User: A phenylalanine at the very end of the target chain marks this site on a bacteriocin-protection protein from the Bacteroidota/Chlorobiota group. The binder is a 63-residue minibinder.

Target: MDNEVQSFTPSNRKDWRKWLEVNHAKEDAIWLIIHKKNAPTPNINWSDAVDEALCFGWIDSVKRSIDPERYKQYFSKRKANSTWSKINKEKIVQLEKSGLLTESGLKSIEIGKQNGSWNLLDSVEKLEIPMDLEKELGLRTESKDYFLSLSKSVRKAMLQWVVLAKRPETRQKRIQEIAERASQKQKPKQF

Starting design: MTLFEKAFEILKEEFLKRADGNAKLTIIIVFIKYHDKLVAQGVTEEEMDKLYEMMEEEFGSRQ

The two are predicted to dock like this:
Amino acid sequence: MDNEVQSFTPSNRKDWRKWLEVNHAKEDAIWLIIHKKNAPTPNINWSDAVDEALCFGWIDSVKRSIDPERYKQYFSKRKANSTWSKINKEKIVQLEKSGLLTESGLKSIEIGKQNGSWNLLDSVEKLEIPMDLEKELGLRTESKDYFLSLSKSVRKAMLQWVVLAKRPETRQKRIQEIAERASQKQKPKQF
Amino acid sequence: MTLFEKAFEILKEEFLKRADGNAKLTIIIVFIKYHDKLVAQGVTEEEMDKLYEMMEEEFGSRQ
Repeated sequence: MDNEVQSFTPSNRKDWRKWLEVNHAKEDAIWLIIHKKNAPTPNINWSDAVDEALCFGWIDSVKRSIDPERYKQYFSKRKANSTWSKINKEKIVQLEKSGLLTESGLKSIEIGKQNGSWNLLDSVEKLEIPMDLEKELGLRTESKDYFLSLSKSVRKAMLQWVVLAKRPETRQKRIQEIAERASQKQKPKQF
Repeated sequence: MTLFEKAFEILKEEFLKRADGNAKLTIIIVFIKYHDKLVAQGVTEEEMDKLYEMMEEEFGSRQ
């Protein structure tokens, strides 16, 4: 799988952006070689690499160690239904103000806004309980009280688990698991 | 290492054991699974919130 995807070692942030300028439309993915913090000569940091990828409608995913001084980061075209985290949205705001977003980057944002993926995680960030989960919590004694007793971060993680379900059947199973386990003052079994 | 630093190393180790699919879901699974154990060992709830943010920063853009 990764044997079919080429690697690229950028000299610096500009070198990575130049690669994207030339290749973002014609290539589907790349392994970007990044020097670890303890390496003698850093080339690019992960956050800057993500910023540049967002400018062209690309996104990072898996990371794999190569050796004590290097790792490779998978970058690929963002899929149309990919979710938009709060962190990525904040990066987009700053990149737009700086004039760094390309037409491809702007198109990826527009696609996300048009198909709903842009706003999908907004309710999670606000810790809003969706109506279907609230109904199931309300059907069971003390389930909502237990859920609300969990820390902010645990509640956010559980809500994100529900929202990230791609199929309605999976969403329903996750909601029922949360509510049933909450009535027993327990977290979902899959955890 | 401090307890906080040890907790982060544990969460990272457990993420990597399971990192064969969706990174965001893997962070969620690991965090929820180990939350109570780490709190029982003395990690504060505020520190757990920070650890989740650090996991998202370290791995969360991986999809």

How do they meet?

Model: The binder's second helix lies against that residue, target Phe191, and the helical stretch from Ser153 to Trp161. Its third helix reaches from the same stretch to a target strand around Val62. All structures and outcomes here are predictions from a model, untested by experiment.

User: In the second helix, binder Lys24 grazes target Thr83, Ser85, Gln160 and Leu164. What does K24L do?

Model: This design is superior by the score and becomes the baseline, against which the next substitution is made and judged. Leu24 lightly contacts target Thr83, Leu121, Gln160 and Leu164, and binder Glu56 gains a salt bridge to target Lys156. A spot bordered by leucines probably suits a nonpolar side chain better than a charge.

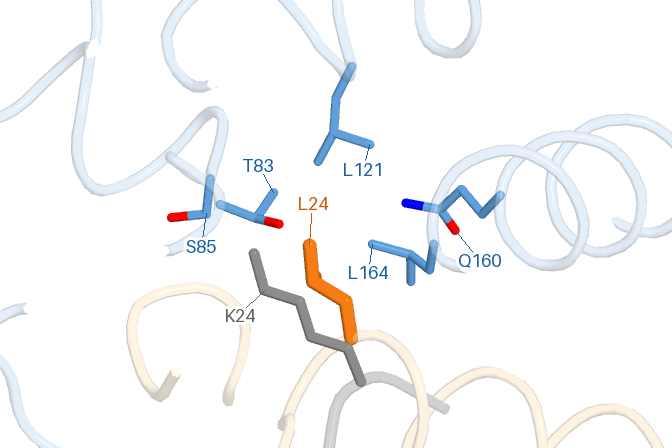
K24L, with the old side chain gray, the new one orange, and target Thr83, Ser85, Leu121, Gln160 and Leu164 blue. In every panel, a dashed line is a polar contact in that particular model; some don't hold up in repeat predictions, and the text doesn't count them.

User: Binder Ile28, a turn along, rests against target Ala157, Gln160 and Trp161. What about I28E?

Model: It is predicted to be harmful, so Ile28 stays. Glutamate only brushes target Ala157, the binder shifts, and its Asp36 loses a salt bridge to target Lys187. This largely nonpolar patch likely cannot repay the cost of stripping water from a carboxylate.

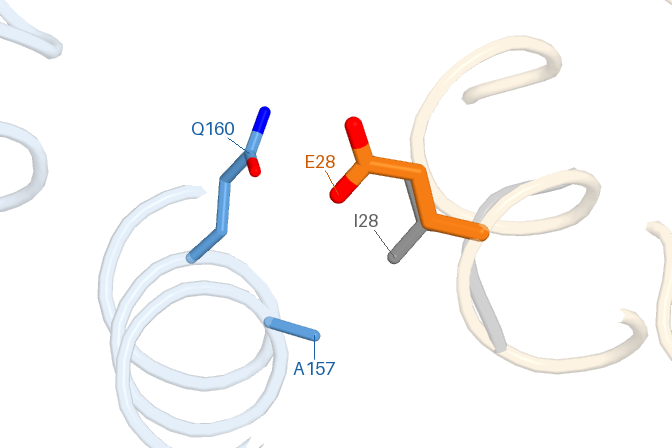
I28E near target Ala157 and Gln160, with the old binder laid onto the new pose.

User: In the third helix, binder Tyr52 lies against target Ser153, Lys156 and Ala157 and hydrogen-bonds to Gln160. How does Y52E fare?

Model: It is computed to be highly unfavorable. The binder can no longer be placed reliably, so there are no new contacts to read. Presumably glutamate cannot replace the broad ring covering the target helix, even with a lysine nearby.

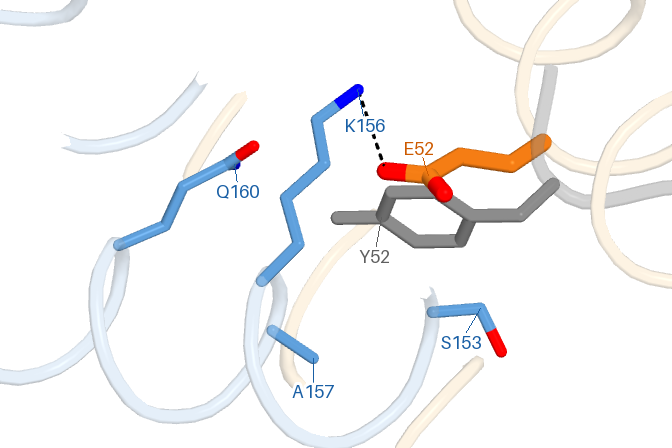
Y52E with target Ser153, Lys156, Ala157 and Gln160.

User: Back in the second helix, binder Ile32 leans on target Phe191. What happens with I32Q?

Model: The design is far inferior by the score, and its placement on the target is uncertain. A polar amide is probably a poor partner for the aromatic ring.

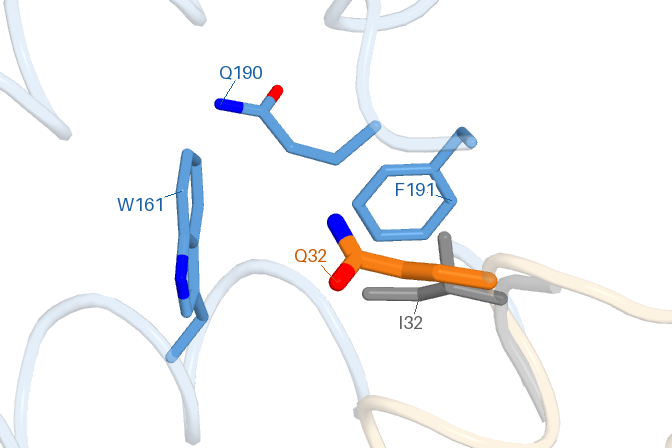
I32Q laid onto the earlier design's pose, with target Trp161, Gln190 and Phe191.

User: And I32G, which removes the side chain facing target Phe191?

Model: That is predicted to be very harmful, and the baseline stands. Glycine makes only glancing contact with target Lys187, Gln190 and Phe191, and binder Tyr52 comes off target Ala157. It likely leaves a gap and may also loosen the helix.

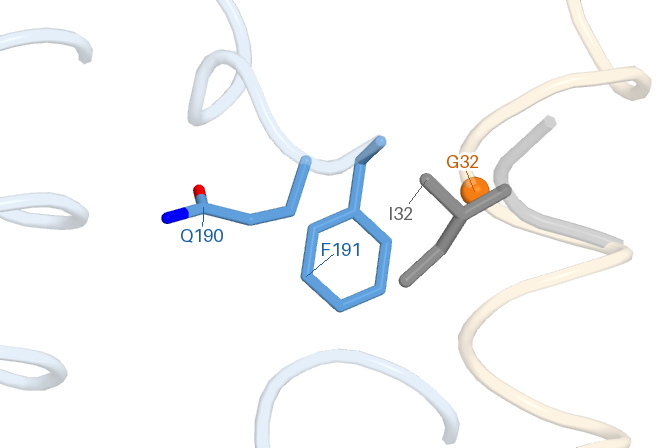
I32G beside target Gln190 and Phe191.

User: Late in the third helix, binder Ser61 contacts target Trp46 and Ile87 and makes a backbone hydrogen bond to Asn88. What does S61L give?

Model: It is about level by the score and is not carried forward. Leucine sits against target Ser85 and Ile87, without the Trp46 contact or the hydrogen bond, so gains and losses may cancel.

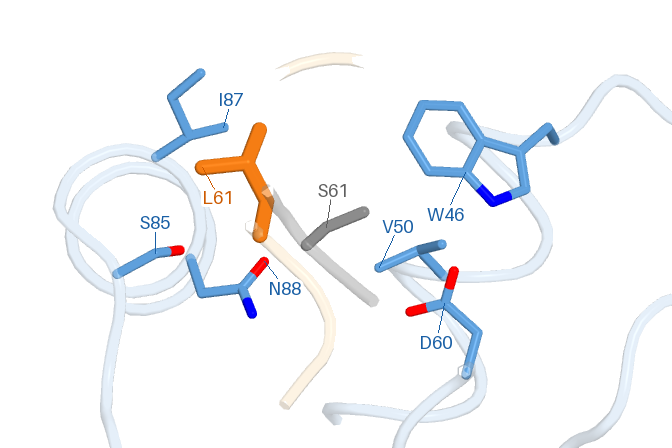
S61L among target Trp46, Ser85, Ile87 and Asn88.

User: What if binder Ile32, against target Phe191, changes shape through I32L?

Model: The substitution is computed to be favorable and joins K24L in the baseline. Leu32 keeps target Phe191 and adds Val154 and Ala157. Leucine is the same size but branches farther from the backbone, which seems to let it span the target's helix and terminal ring.

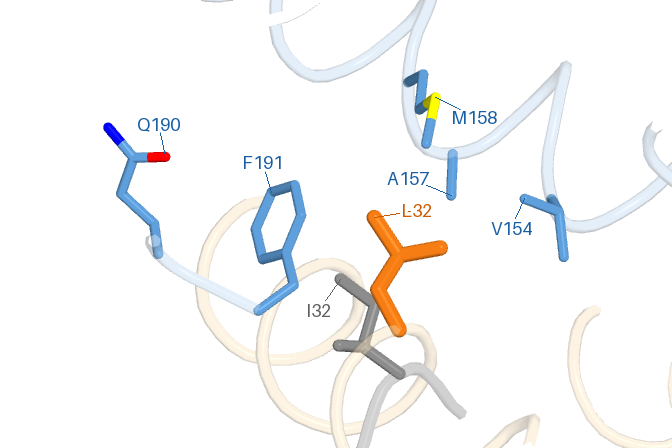
I32L with target Val154, Ala157, Met158 and Phe191.

User: Binder Arg62 ends the third helix, touching target Asp60 and Ser61 and hydrogen-bonding to that serine's backbone. How about R62M?

Model: It is predicted to be harmless but no gain, so arginine stays. Methionine retains only the contact with target Ser61, suggesting that the charge and hydrogen bond add little here.

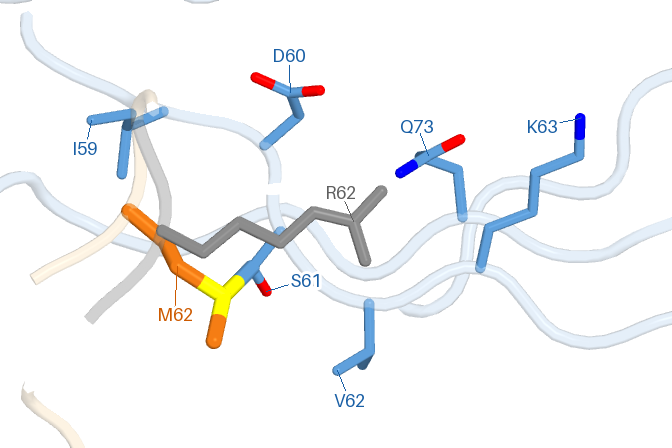
R62M along the target strand from Ile59 to Lys63.

User: The binder's tail residue, Gln63, just brushes target Ser82. What comes of Q63N?

Model: The score is essentially unchanged, and the baseline holds. Asparagine skims target Ile59, Arg78, Ser82, Thr83 and Trp84, apparently too lightly to matter.

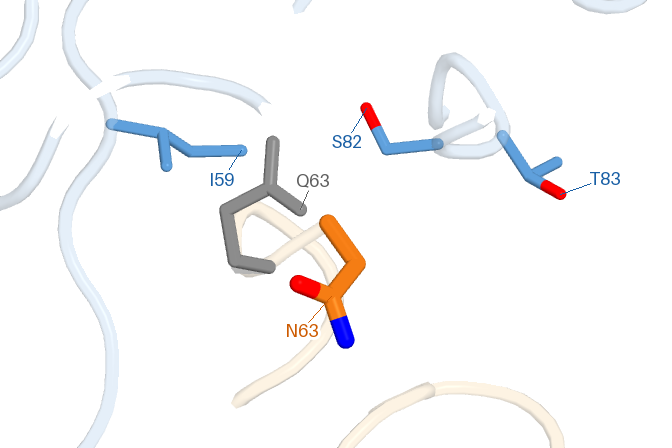
Q63N near target Ile59, Ser82 and Thr83, with the old binder laid onto the new pose.

User: And Q63V, replacing that glutamine beside target Ser82 with something nonpolar?

Model: It is computed to be neutral and is not kept. Valine settles against target Ile59, but a small contact at a probably mobile chain end may be worth little.

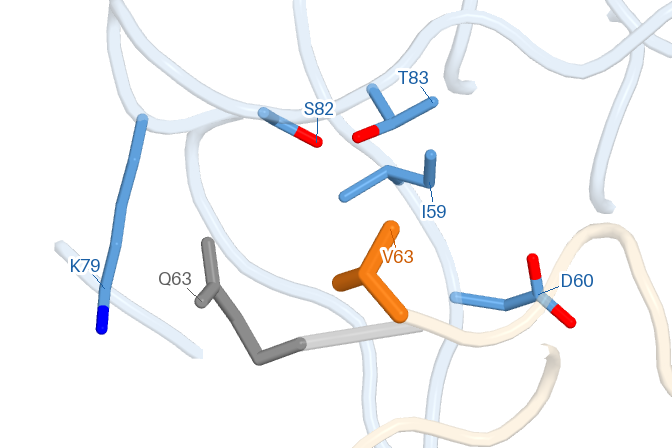
Q63V with target Ile59, Ser82 and Thr83.

User: Binder Leu32 touches target Val154, Ala157 and Phe191. How does L32V compare?

Model: This design is inferior by the score, so leucine remains. Valine reaches only target Phe191. Together with the other variants here, that suggests the position needs reach as well as nonpolar character.

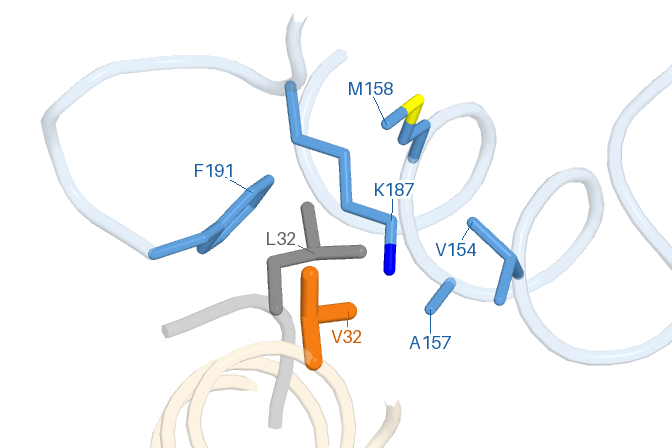
L32V with target Val154, Ala157, Met158 and Phe191.

User: Next door, binder Phe31 covers target Ser153 and Val154. What does F31H do?

Model: It is predicted to be very harmful. Histidine keeps just a faint contact with target Val154, and binder Leu24 loses its contact with target Leu164. A smaller, more polar ring seems a poor cover for the valine.

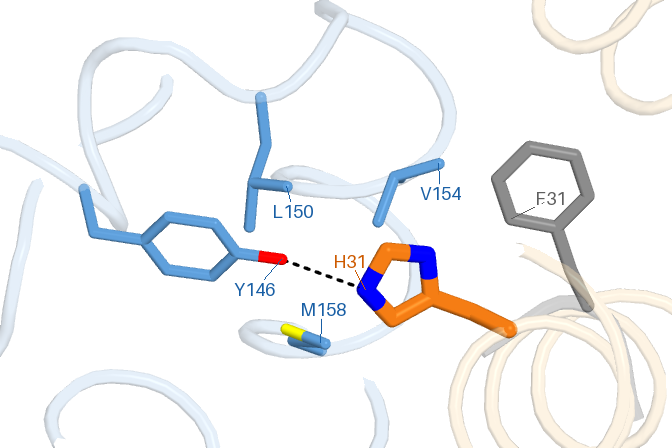
F31H near target Tyr146, Leu150, Val154 and Met158, with the old binder laid onto the new pose.

User: Binder Ala19, in the loop before the second helix, has no consistent contact with the target. What about A19Y?

Model: By the score this design is far superior, and it becomes the baseline. Tyr19 meets Val62 on the target strand. Binder Leu24 gains target Ser85 and binder Leu32 gains target Met158, although hydrogen bonds to target Gln160 disappear. The large ring probably bridges a gap that alanine cannot, and the adjustments elsewhere may contribute.

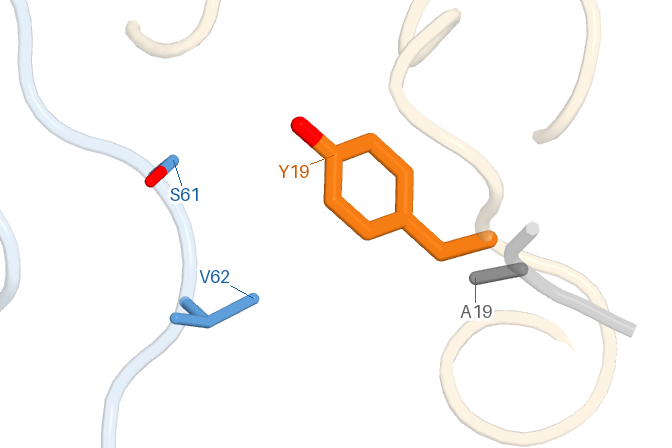
A19Y beside target Ser61 and Val62.

User: Binder Lys33, in the second helix, only grazes target Phe191. What follows from K33E?

Model: The charge reversal is computed to be strongly unfavorable, so lysine stays. Glu33 has no lasting target contact, while binder Leu32 loses target Val154 and binder Leu24 loses target Thr83. The lysine's own slight contact does not explain so large an effect.

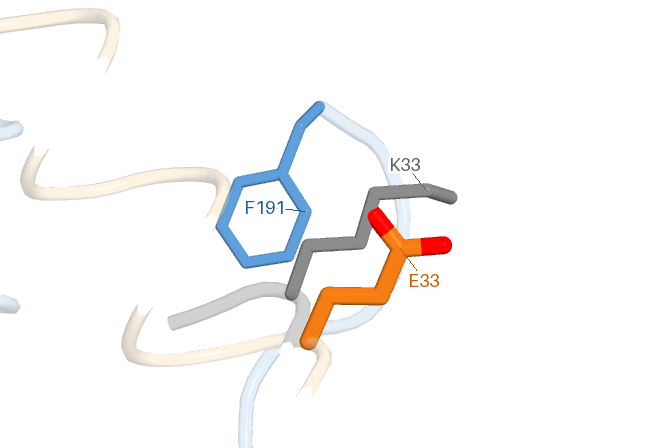
K33E beside target Phe191.

User: In this baseline, the backbone of binder Gln63 hydrogen-bonds to target Arg78. How does Q63H fare?

Model: It is far inferior by the score. Histidine rests on target Ser82 without that bond, and binder Leu24 and Leu32 lose target Ser85 and Met158, respectively. The ring may disturb how the binder sits. Asparagine and valine are neutral in an earlier baseline lacking that bond, so context may matter as much as the side chain.

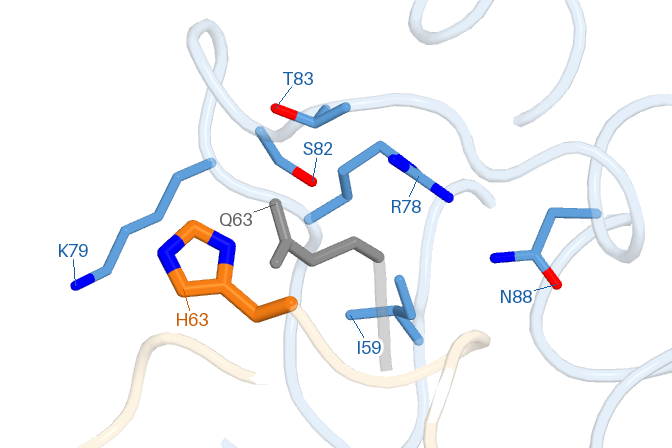
Q63H with target Ile59, Arg78, Ser82 and Thr83.

User: What does F31Q do where binder Phe31 meets target Ser153 and Val154?

Model: This substitution is predicted to be very harmful. Glutamine gives up both contacts and merely skims target Ala157. As with histidine, the likely problem is the loss of a broad nonpolar face.

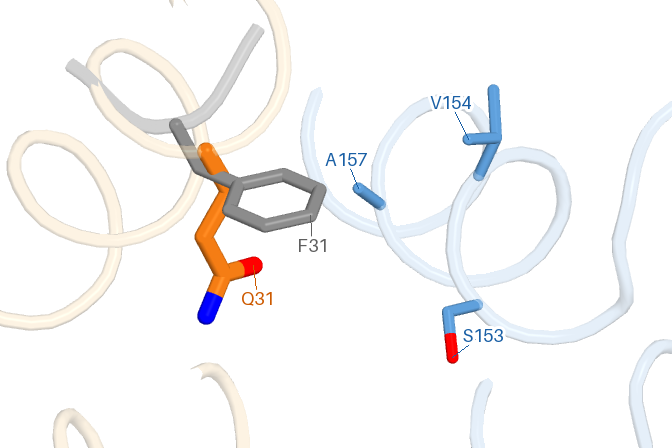
F31Q with target Ser153, Val154 and Ala157.

User: Binder Leu24 now sits against target Thr83 and Ser85. And L24V?

Model: It is computed to be highly unfavorable, so leucine is kept. Valine contacts target Leu164 instead, apparently too short to reach the loop carrying Thr83 and Ser85. With the lysine result, this suggests a need for both length and nonpolar character.

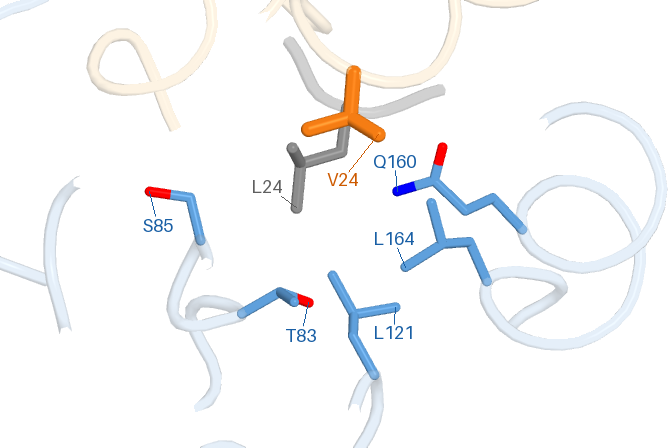
L24V among target Thr83, Ser85, Leu121, Gln160 and Leu164.

User: Which design comes out on top, and what does this target want?

Model: The design carrying K24L, I32L and A19Y is far superior to the start by the score, and its interface is predicted with confidence.

Final design: MTLFEKAFEILKEEFLKRYDGNALLTIIIVFLKYHDKLVAQGVTEEEMDKLYEMMEEEFGSRQ

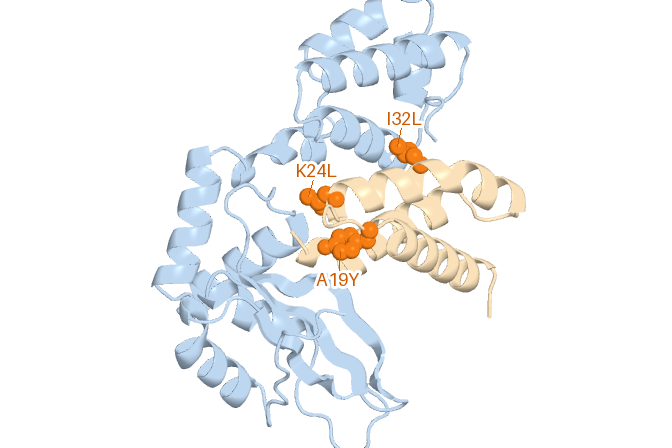
The whole final complex, with the target pale blue, the binder pale orange and the side chains that differ from the start as orange spheres.

The predictions favor a nonpolar face on the binder's second helix: Leu24 reaching target Thr83 and Ser85, Ile28 against target Ala157 and Trp161, Phe31 over target Val154, and Leu32 between that target helix and Phe191. They also favor large aromatic side chains beside this face, with binder Tyr52 on the target helix and binder Tyr19 extending to target Val62.

On the binder, they disfavor polar replacements at 28, 31 and 32, shorter side chains at 24 and 32, and glutamate at 33 or 52. Positions 61 to 63 accept several substitutions without gain, but histidine at 63 is predicted to be very harmful in the final design.